The binder covered a compact patch on a bacterial transporter substrate-binding domain-containing protein, where helix ends, strand edges and loops met to form a mixed surface. Small and greasy side chains lay beside several charged ones, so the patch offered both shallow packing and charge pairing. The binder was a minibinder of 64 residues, and helices 2 and 3 supplied its contacts at the outset.

Target sequence: YYSNKLQFIAPKATKDFKTDAAYLKGKVSGAQRATLAGTYLEDKLPETEAKLYDTQENAYLDLTSGRLDGMLADKYVQYEWLKSKDGSAYEFKGD

Starting binder sequence: QLSPDEFREILRLMARDEPLVARNLRANFDYALEEGRSDPGAVEGSFENLDRAMLDYLRRARAQ

Predicted structure:
């Protein structure tokens, strides 16, 4: 049931970003290591290129540096970051 | 703080070395330019992120 609290974010510029396995195949998807999001990428989305980070901040840094196509994390953590100046060009994707 | 022309120049260089990064940053750059025409405050963080990413690229390119 923890997957209901996980949500992808990706750039607003990528209007057609989807969160199904077919779209994410070959995409570079970020998450924090040893979290439900990191485990979800590895177990449920094996065809995405998962990048796992020691801290959430390092994942956001790579996202904003263009090294990630999107990233998965707890939606409440994402929501707080999206309100920040650094997150202003990003949005929730999928459901 | 980089100008739009400096961003475009660096993006062209990045496209040769790091095409995924260049594609993602180019999309964000184009989006920030368009959105910033009507709401400059809304894209301030976007340009700060782009500045950092471009400078990080130049540092990596220099280390090679």
């Amino acid at each position: 049931y923890y997957s209901n609290k996980l949500q992808f974010i990706a750039p607003k510029a990528t209007k057609d970003f989807k969160t199904d396995a077919a779209y994410l195949k070959g995409k570079v998807s970020g998450a924090q290591r040893a979290t439900l999001a990191g485990t979800y990428l590895e177990d449920k989305l094996p065809e995405t290129e998962a990048k796992l980070y020691d801290t959430q901040e390092n994942a956001y840094l790579d996202l904003t540096s263009g090294r990630l196509d999107g990233m998965l994390a707890d939606k409440y953590v994402q929501y707080e970051w999206l309100k920040s100046k650094d997150g202003s060009a990003y949005e929730f994707k999928g459901d | 703080q980089l100008s739009p022309d400096e961003f475009r120049e660096i993006l062209r260089l990045m496209a040769r070395d790091e095409p995924l990064v260049a594609r993602n940053l180019r999309a964000n750059f184009d989006y920030a330019l368009e959105e910033g025409r009507s709401d400059p405050g809304a894209v301030e963080g976007s340009f700060e992120n782009l500045d950092r990413a471009m400078l990080d690229y130049l540092r990596r390119a220099r280390a090679q």

In the starting model, helix 2 of the binder lay along the target's loop at G66, R67, L68 and D69. L20 rested against V28, V21 against G66 and R67, and L25 against S65 and G66. N24 hydrogen-bonded through its side chain to the backbone of G66 and L68, and also to D69, while R23 formed a salt bridge with D69. Farther along, N28 hydrogen-bonded to Y90, and Y31 lay over K12 and A13. Helix 3 of the binder faced T64, K85, D86 and S88, with E48 paired to K85. Every structure and every binding outcome described here was computed; none was measured in an experiment.

Trial 1 made the substitution R to V at position 23, in helix 2 of the binder, where R23 held its salt bridge with the target's D69. The variant was a poorer predicted binder, and the starting design remained the incumbent. V23 kept no lasting contact with the target, and L20 lost V28 while N24 lost the backbone of L68. A neutral valine cannot pair with an acidic aspartate, which probably accounts for part of the loss.

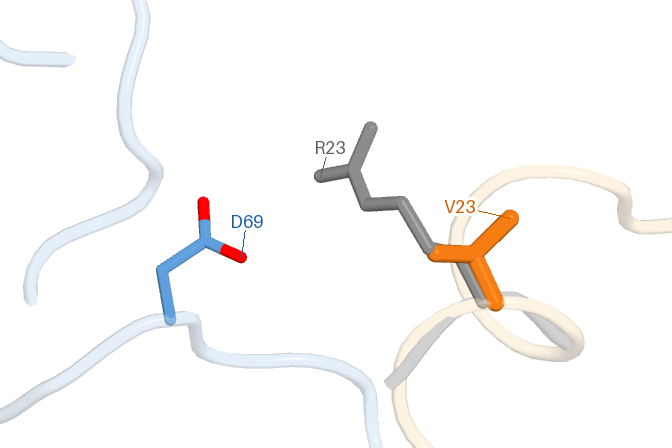
Close-up of R to V at position 23, with the old side chain in gray, the new one in orange and the target's D69 in blue. These views use one predicted model apiece and draw its polar contacts as dashes; the text counts only contacts that most of the models share.

Trial 2 made the substitution G to Y at position 45, in helix 3, where G45 came only lightly against the target's K85 and S88. Predicted affinity was far lower, and the incumbent stood. The model did not settle on a trustworthy placement for the variant, so no new contacts can be read from it. The likely problem was size: a large aromatic ring replaced a residue with no side chain, close to the target surface.

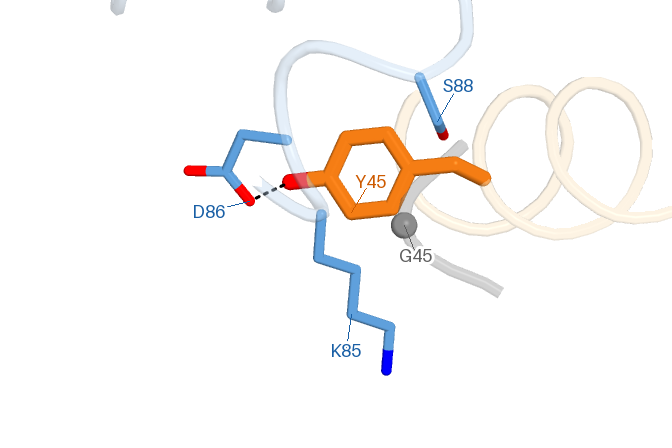
Close-up of G to Y at position 45, with the target's K85, D86 and S88.

Trial 3 combined L to I at position 33, in helix 2, with L to P at position 55, in helix 3. Neither leucine had a lasting contact with the target. The pair was computed to be strongly unfavorable and was not carried forward. I33 and P55 made no target contacts either, but L25 lost S65 and G66, and N28 lost Y90. New contacts from L20 to R67 and from Y31 and E35 to K15 did not compensate. Proline commonly disrupts helices and may have disturbed the binder's shape, though the trial cannot separate the two substitutions.

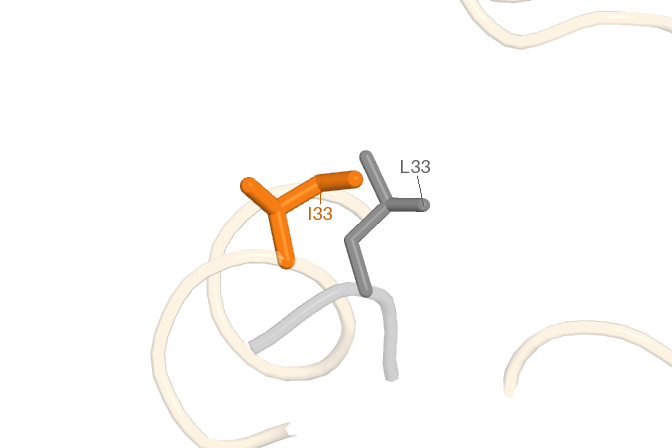
Close-up of L to I at position 33, where no target residue lies close enough to be drawn.

Trial 4 combined S to I at position 46 with N to V at position 49, both in helix 3. S46 had only grazed the target's S88 and A89, whereas N49 lay against T64 and hydrogen-bonded through its side chain to the backbone of D86. Together they gave a better predicted binder, and both were carried forward in the new incumbent. I46 now lay against S88 and A89, with a hydrogen bond from its own backbone to S88, and V49 lay against T64 and D86. R52 exchanged a hydrogen bond to T64 for a salt bridge with D86, L20 gained R67, and E44 lost K85. Added greasy surface probably helped, but the gain belongs to the pair.

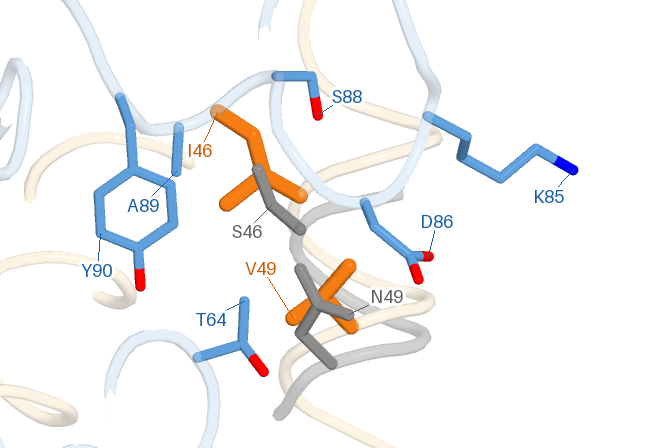
Close-up of S to I at position 46 and N to V at position 49, with the target's T64, K85, D86, S88, A89 and Y90.

Trial 5 combined R to K at position 23 with Y to D at position 31, both in helix 2. In the incumbent, R23 paired with the target's D69 and Y31 covered K12 and A13. The double variant was a far poorer predicted binder, so neither substitution was kept. Its placement was too uncertain to assign contacts. Lysine preserved the positive charge at position 23, so the loss of the aromatic ring at position 31 is the more likely culprit, although the trial does not isolate it.

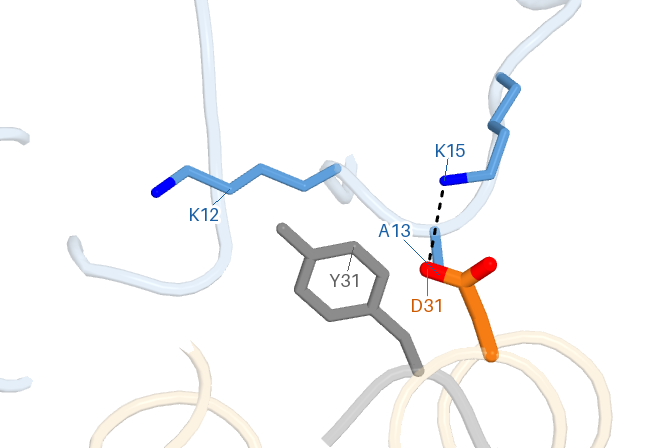
Close-up of Y to D at position 31, with the target's K12, A13 and K15.

Trial 6 combined R to Q at position 23 with R to E at position 52, in helix 3. Both arginines were in salt bridges with the target, R23 with D69 and R52 with D86. Predicted affinity was lower, and the incumbent was unchanged. Neither Q23 nor E52 kept a lasting target contact, and L20 lost R67. Two charge pairs had gone, and a glutamate near D86 would be expected to repel it; the share owed to each substitution was not resolved here.

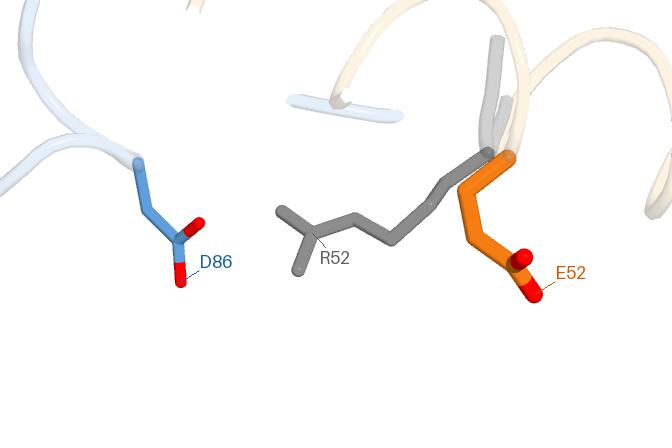
Close-up of R to E at position 52, with the target's D86.

Trial 7 made the substitution L to R at position 13, in helix 1, where L13 had no lasting contact with the target. It was computed to be strongly unfavorable, and the incumbent stayed in place. The variant's pose could not be trusted, and the contacts give no direct explanation. One possibility is that the leucine helped hold the binder's own helices together, a role poorly suited to a long, charged arginine.

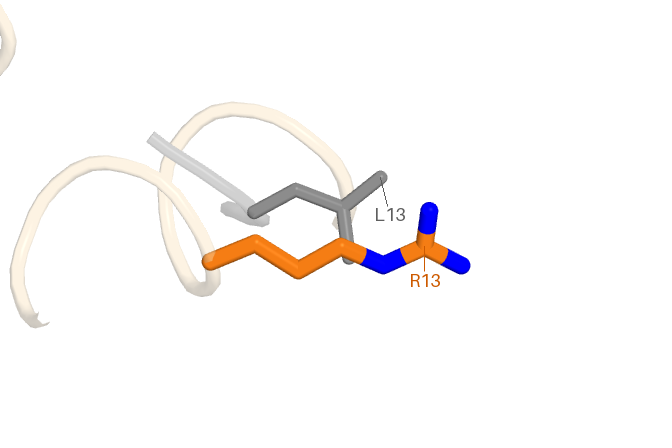
Close-up of L to R at position 13, where no target residue lies close enough to be drawn.

Trial 8 made the substitution I to T at position 10, also in helix 1 and also without a lasting target contact. Predicted affinity was essentially unchanged, and the substitution was not adopted. T10 made no lasting target contact either, which fits a position that has little direct part in the interface.

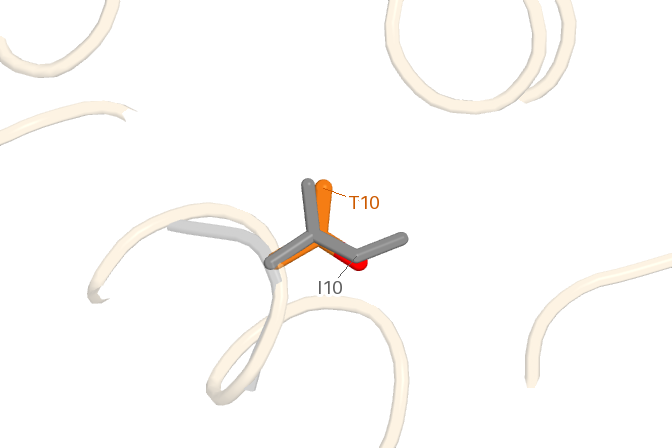
Close-up of I to T at position 10, where no target residue lies close enough to be drawn.

Trial 9 made the substitution L to I at position 25, in helix 2, where L25 lay against the target's S65 and G66. The result was a poorer predicted binder, and L25 was retained. I25 still met G66 but no longer reached S65. The two side chains are equally greasy and have the same number of atoms, so the difference probably lay in their shape.

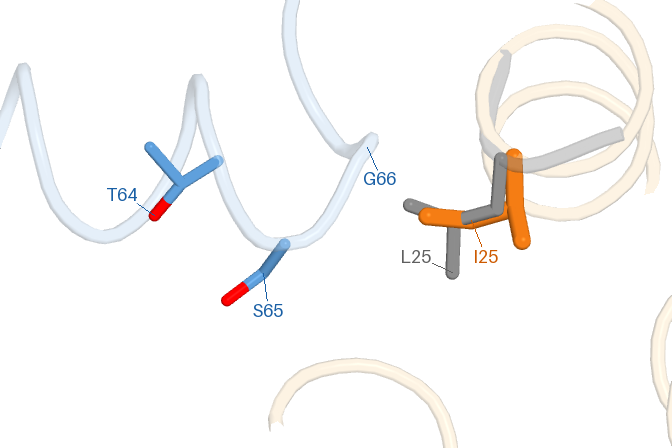
Close-up of L to I at position 25, with the target's T64, S65 and G66.

Trial 10 made the substitution N to Y at position 24, in helix 2. N24 lay against the target's G66, and its side chain hydrogen-bonded to the backbone of G66 and L68 as well as to D69. The change was computed to be strongly unfavorable, leaving the incumbent as it was. No reliable pose emerged for Y24. A bulky ring probably could not take the place of a small polar side chain that served several hydrogen bonds at once.

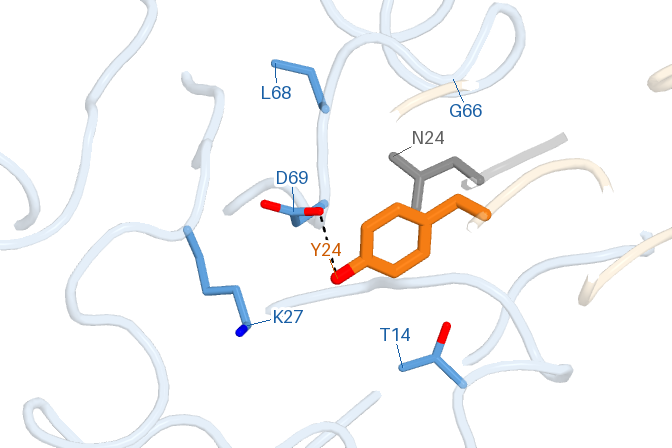
Close-up of N to Y at position 24, with the target's T14, K27, G66, L68 and D69.

Trial 11 made the substitution R to Q at position 23 alone, again replacing the partner of the target's D69. Predicted affinity was lower, and R23 stayed. Q23 held no lasting target contact, and L20 again lost R67. Glutamine is polar but uncharged, so it could not restore the salt bridge. This single substitution was therefore enough to be unfavorable without any change at position 52.

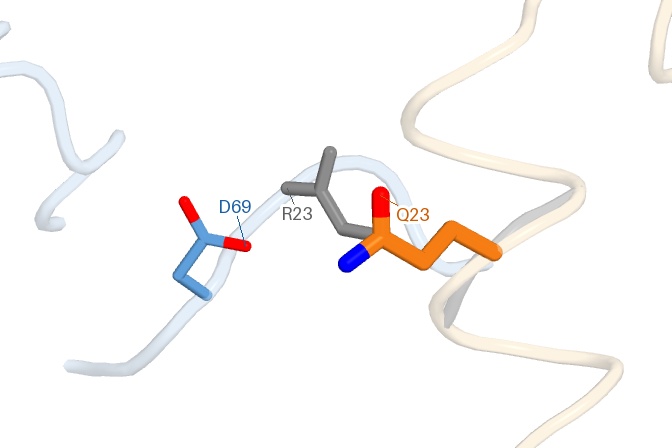
Close-up of R to Q at position 23, with the target's D69.

Trial 12 combined R to N at position 23 with Y to L at position 31. The incumbent residues were still the partner of the target's D69 and the aromatic cover over K12 and A13. The pair made a far poorer predicted binder and was dropped. As the pose was unreliable, new contacts could not be assigned. Asparagine removed a charge and leucine removed an aromatic ring; either or both may have contributed.

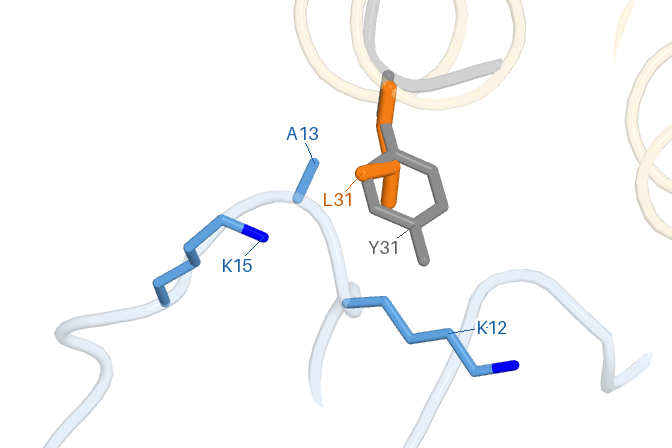
Close-up of Y to L at position 31, with the variant laid onto the earlier design's pose beside the target's K12, A13 and K15.

Trial 13 made the substitution L to D at position 20, in helix 2, where L20 lay against the target's V28 and R67. It was computed to be unfavorable, and the incumbent held. D20 only brushed G66, while R23 lost its salt bridge with D69 and N24 lost the backbone of L68. A charged aspartate is a poor replacement for leucine against a greasy valine, and it gained no salt bridge with R67 in return.

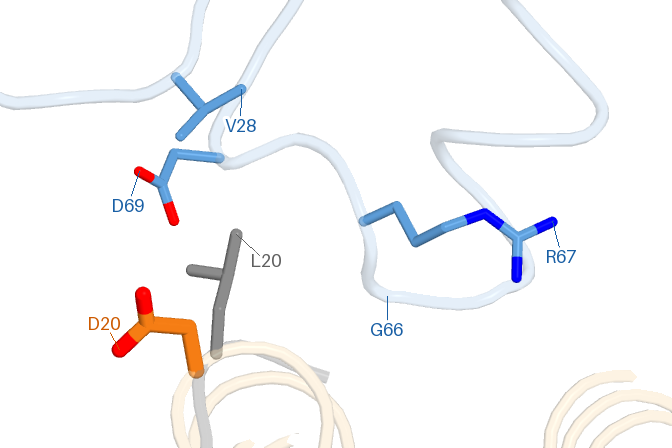
Close-up of L to D at position 20, with the target's V28, G66, R67 and D69.

Trial 14 made the substitution V to A at position 21, in helix 2, where V21 touched the target's G66 and R67. The variant was a better predicted binder, and A21 was carried forward in a new incumbent. A21 kept G66 but gave up R67, so the contact list alone does not explain the gain. A smaller side chain may simply have fitted more comfortably against the loop.

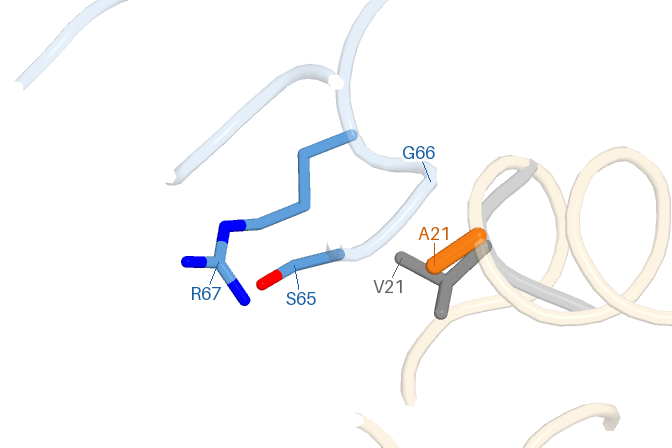
Close-up of V to A at position 21, with the target's S65, G66 and R67.

Trial 15 made the substitution I to L at position 46, in helix 3, where I46 lay against the target's S88 and A89 and its backbone hydrogen-bonded to S88. Predicted affinity was lower, and I46 was kept. L46 still met A89 but lost both contacts with S88. Leucine is as greasy as isoleucine but branches farther from the backbone, so shape probably mattered here.

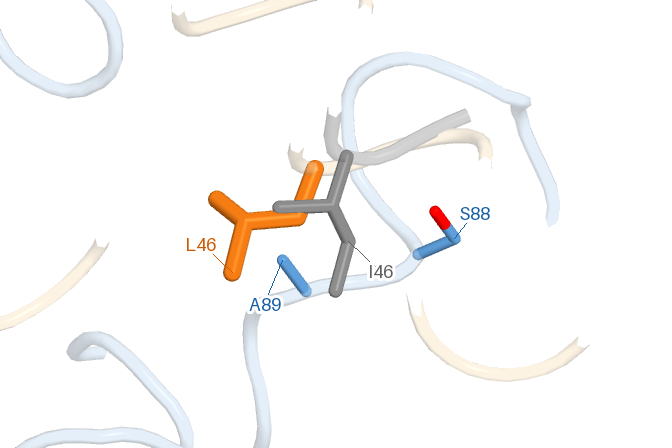
Close-up of I to L at position 46, with the target's S88 and A89.

Trial 16 combined L to A at position 20 with I to V at position 46. L20 covered the target's V28 and R67, and I46 held S88 and A89. The combination was a poorer predicted binder and was not adopted. V46 preserved all of the contacts of I46, whereas A20 only skimmed G66; A21 gained R67. The shortened side chain at position 20 is the likelier cause, but the trial does not prove it.

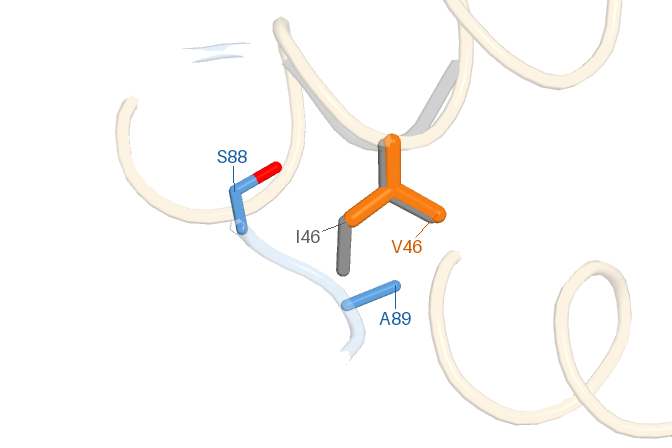
Close-up of I to V at position 46, with the target's S88 and A89.

Trial 17 combined L to D at position 20 with G to A at position 45. L20 again lay against the target's V28 and R67, and G45 lightly met K85 and S88. Predicted affinity was far lower, and the incumbent remained. D20 had only a glancing contact with G66. A45 did settle against S88, but I46 lost its contacts there, and new salt bridges from E35 to K15 and D39 to K12 did not rescue the design. Losing the greasy leucine probably contributed; the effect of A45 alone is unknown.

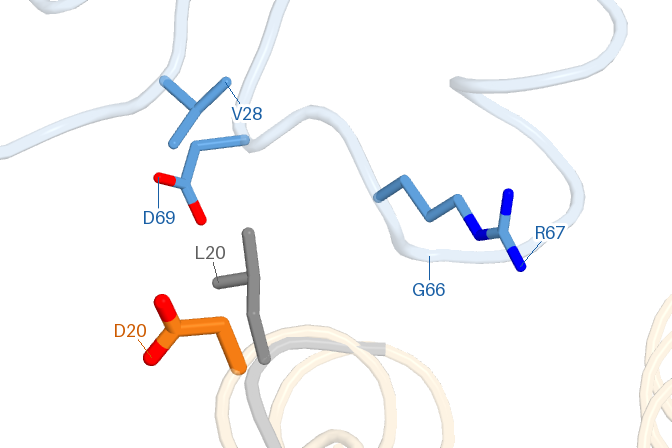
Close-up of L to D at position 20, with the target's V28, G66, R67 and D69.

Trial 18 combined L to F at position 20 with A to F at position 21. The first residue covered the target's V28 and R67, and the second lay against G66. The double substitution was computed to be strongly unfavorable, and both original residues stayed. The model gave no dependable placement for either phenylalanine. Two neighboring bulky rings were probably too large for this close-fitting stretch, though which one did more harm is unresolved.

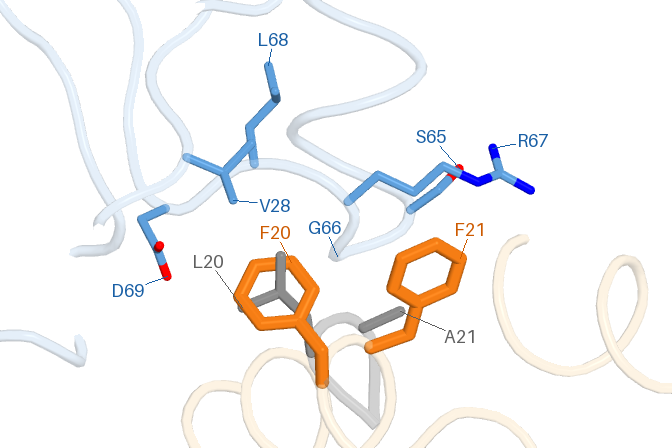
Close-up of L to F at position 20 and A to F at position 21, with the target's V28, S65, G66, R67, L68 and D69.

Trial 19 made the substitution R to H at position 60, in helix 3, where R60 sat near the target's R67, like charge facing like. The predicted outcome was about level with the incumbent, which was retained. H60 made no lasting target contact, and E18 gained a salt bridge with R67. Easing the repulsion might have been expected to help, but no clear benefit appeared.

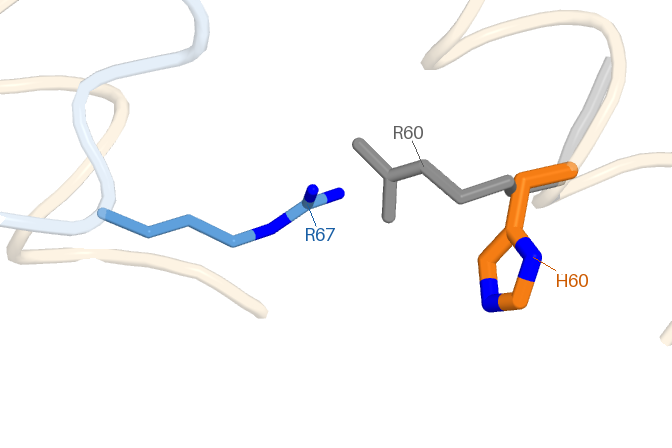
Close-up of R to H at position 60, with the target's R67.

The overall best design was thus the incumbent from trial 14, carrying S to I at position 46, N to V at position 49 and V to A at position 21. It was a far better predicted binder than the starting design, and its modelled interface was confident.

Final binder sequence: QLSPDEFREILRLMARDEPLAARNLRANFDYALEEGRSDPGAVEGIFEVLDRAMLDYLRRARAQ

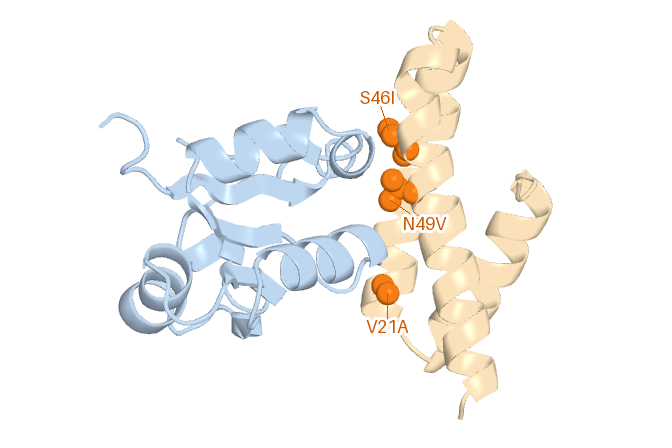
The whole final complex, with the target in pale blue, the binder in pale orange and the side chains that differ from the start as orange spheres.

For this target, the predictions favor a close-fitting helix 2 against the loop from S65 to D69. Position 20 favors leucine over V28 and R67; aspartate was unfavorable alone, and alanine and phenylalanine failed only in combinations. Position 21 favors a small alanine, position 24 a compact asparagine that can hydrogen-bond to the loop, and position 25 leucine rather than isoleucine. Position 23 favors arginine opposite D69, since both neutral replacements tested alone were unfavorable. An aromatic residue at position 31, over K12 and A13, also seems valuable, but it was only ever changed together with position 23.

On helix 3, position 46 favors isoleucine against S88 and A89, with valine keeping the same contacts but never tested alone. Valine at position 49 suits T64 and D86 as part of the favorable pair. Arginine at position 52 suits the acidic D86, though its replacement was tested only alongside a change at position 23. The pairing of E48 with K85 and of N28 with Y90 persisted in the final model, but neither binder residue was itself varied.

The predictions advise against tyrosine at positions 24 and 45, a charge at position 20, and arginine at position 13 even though it lies away from the target. Proline at position 55 is suspect but unproven. Positions 10 and 60 appear more forgiving, each on the evidence of a single substitution.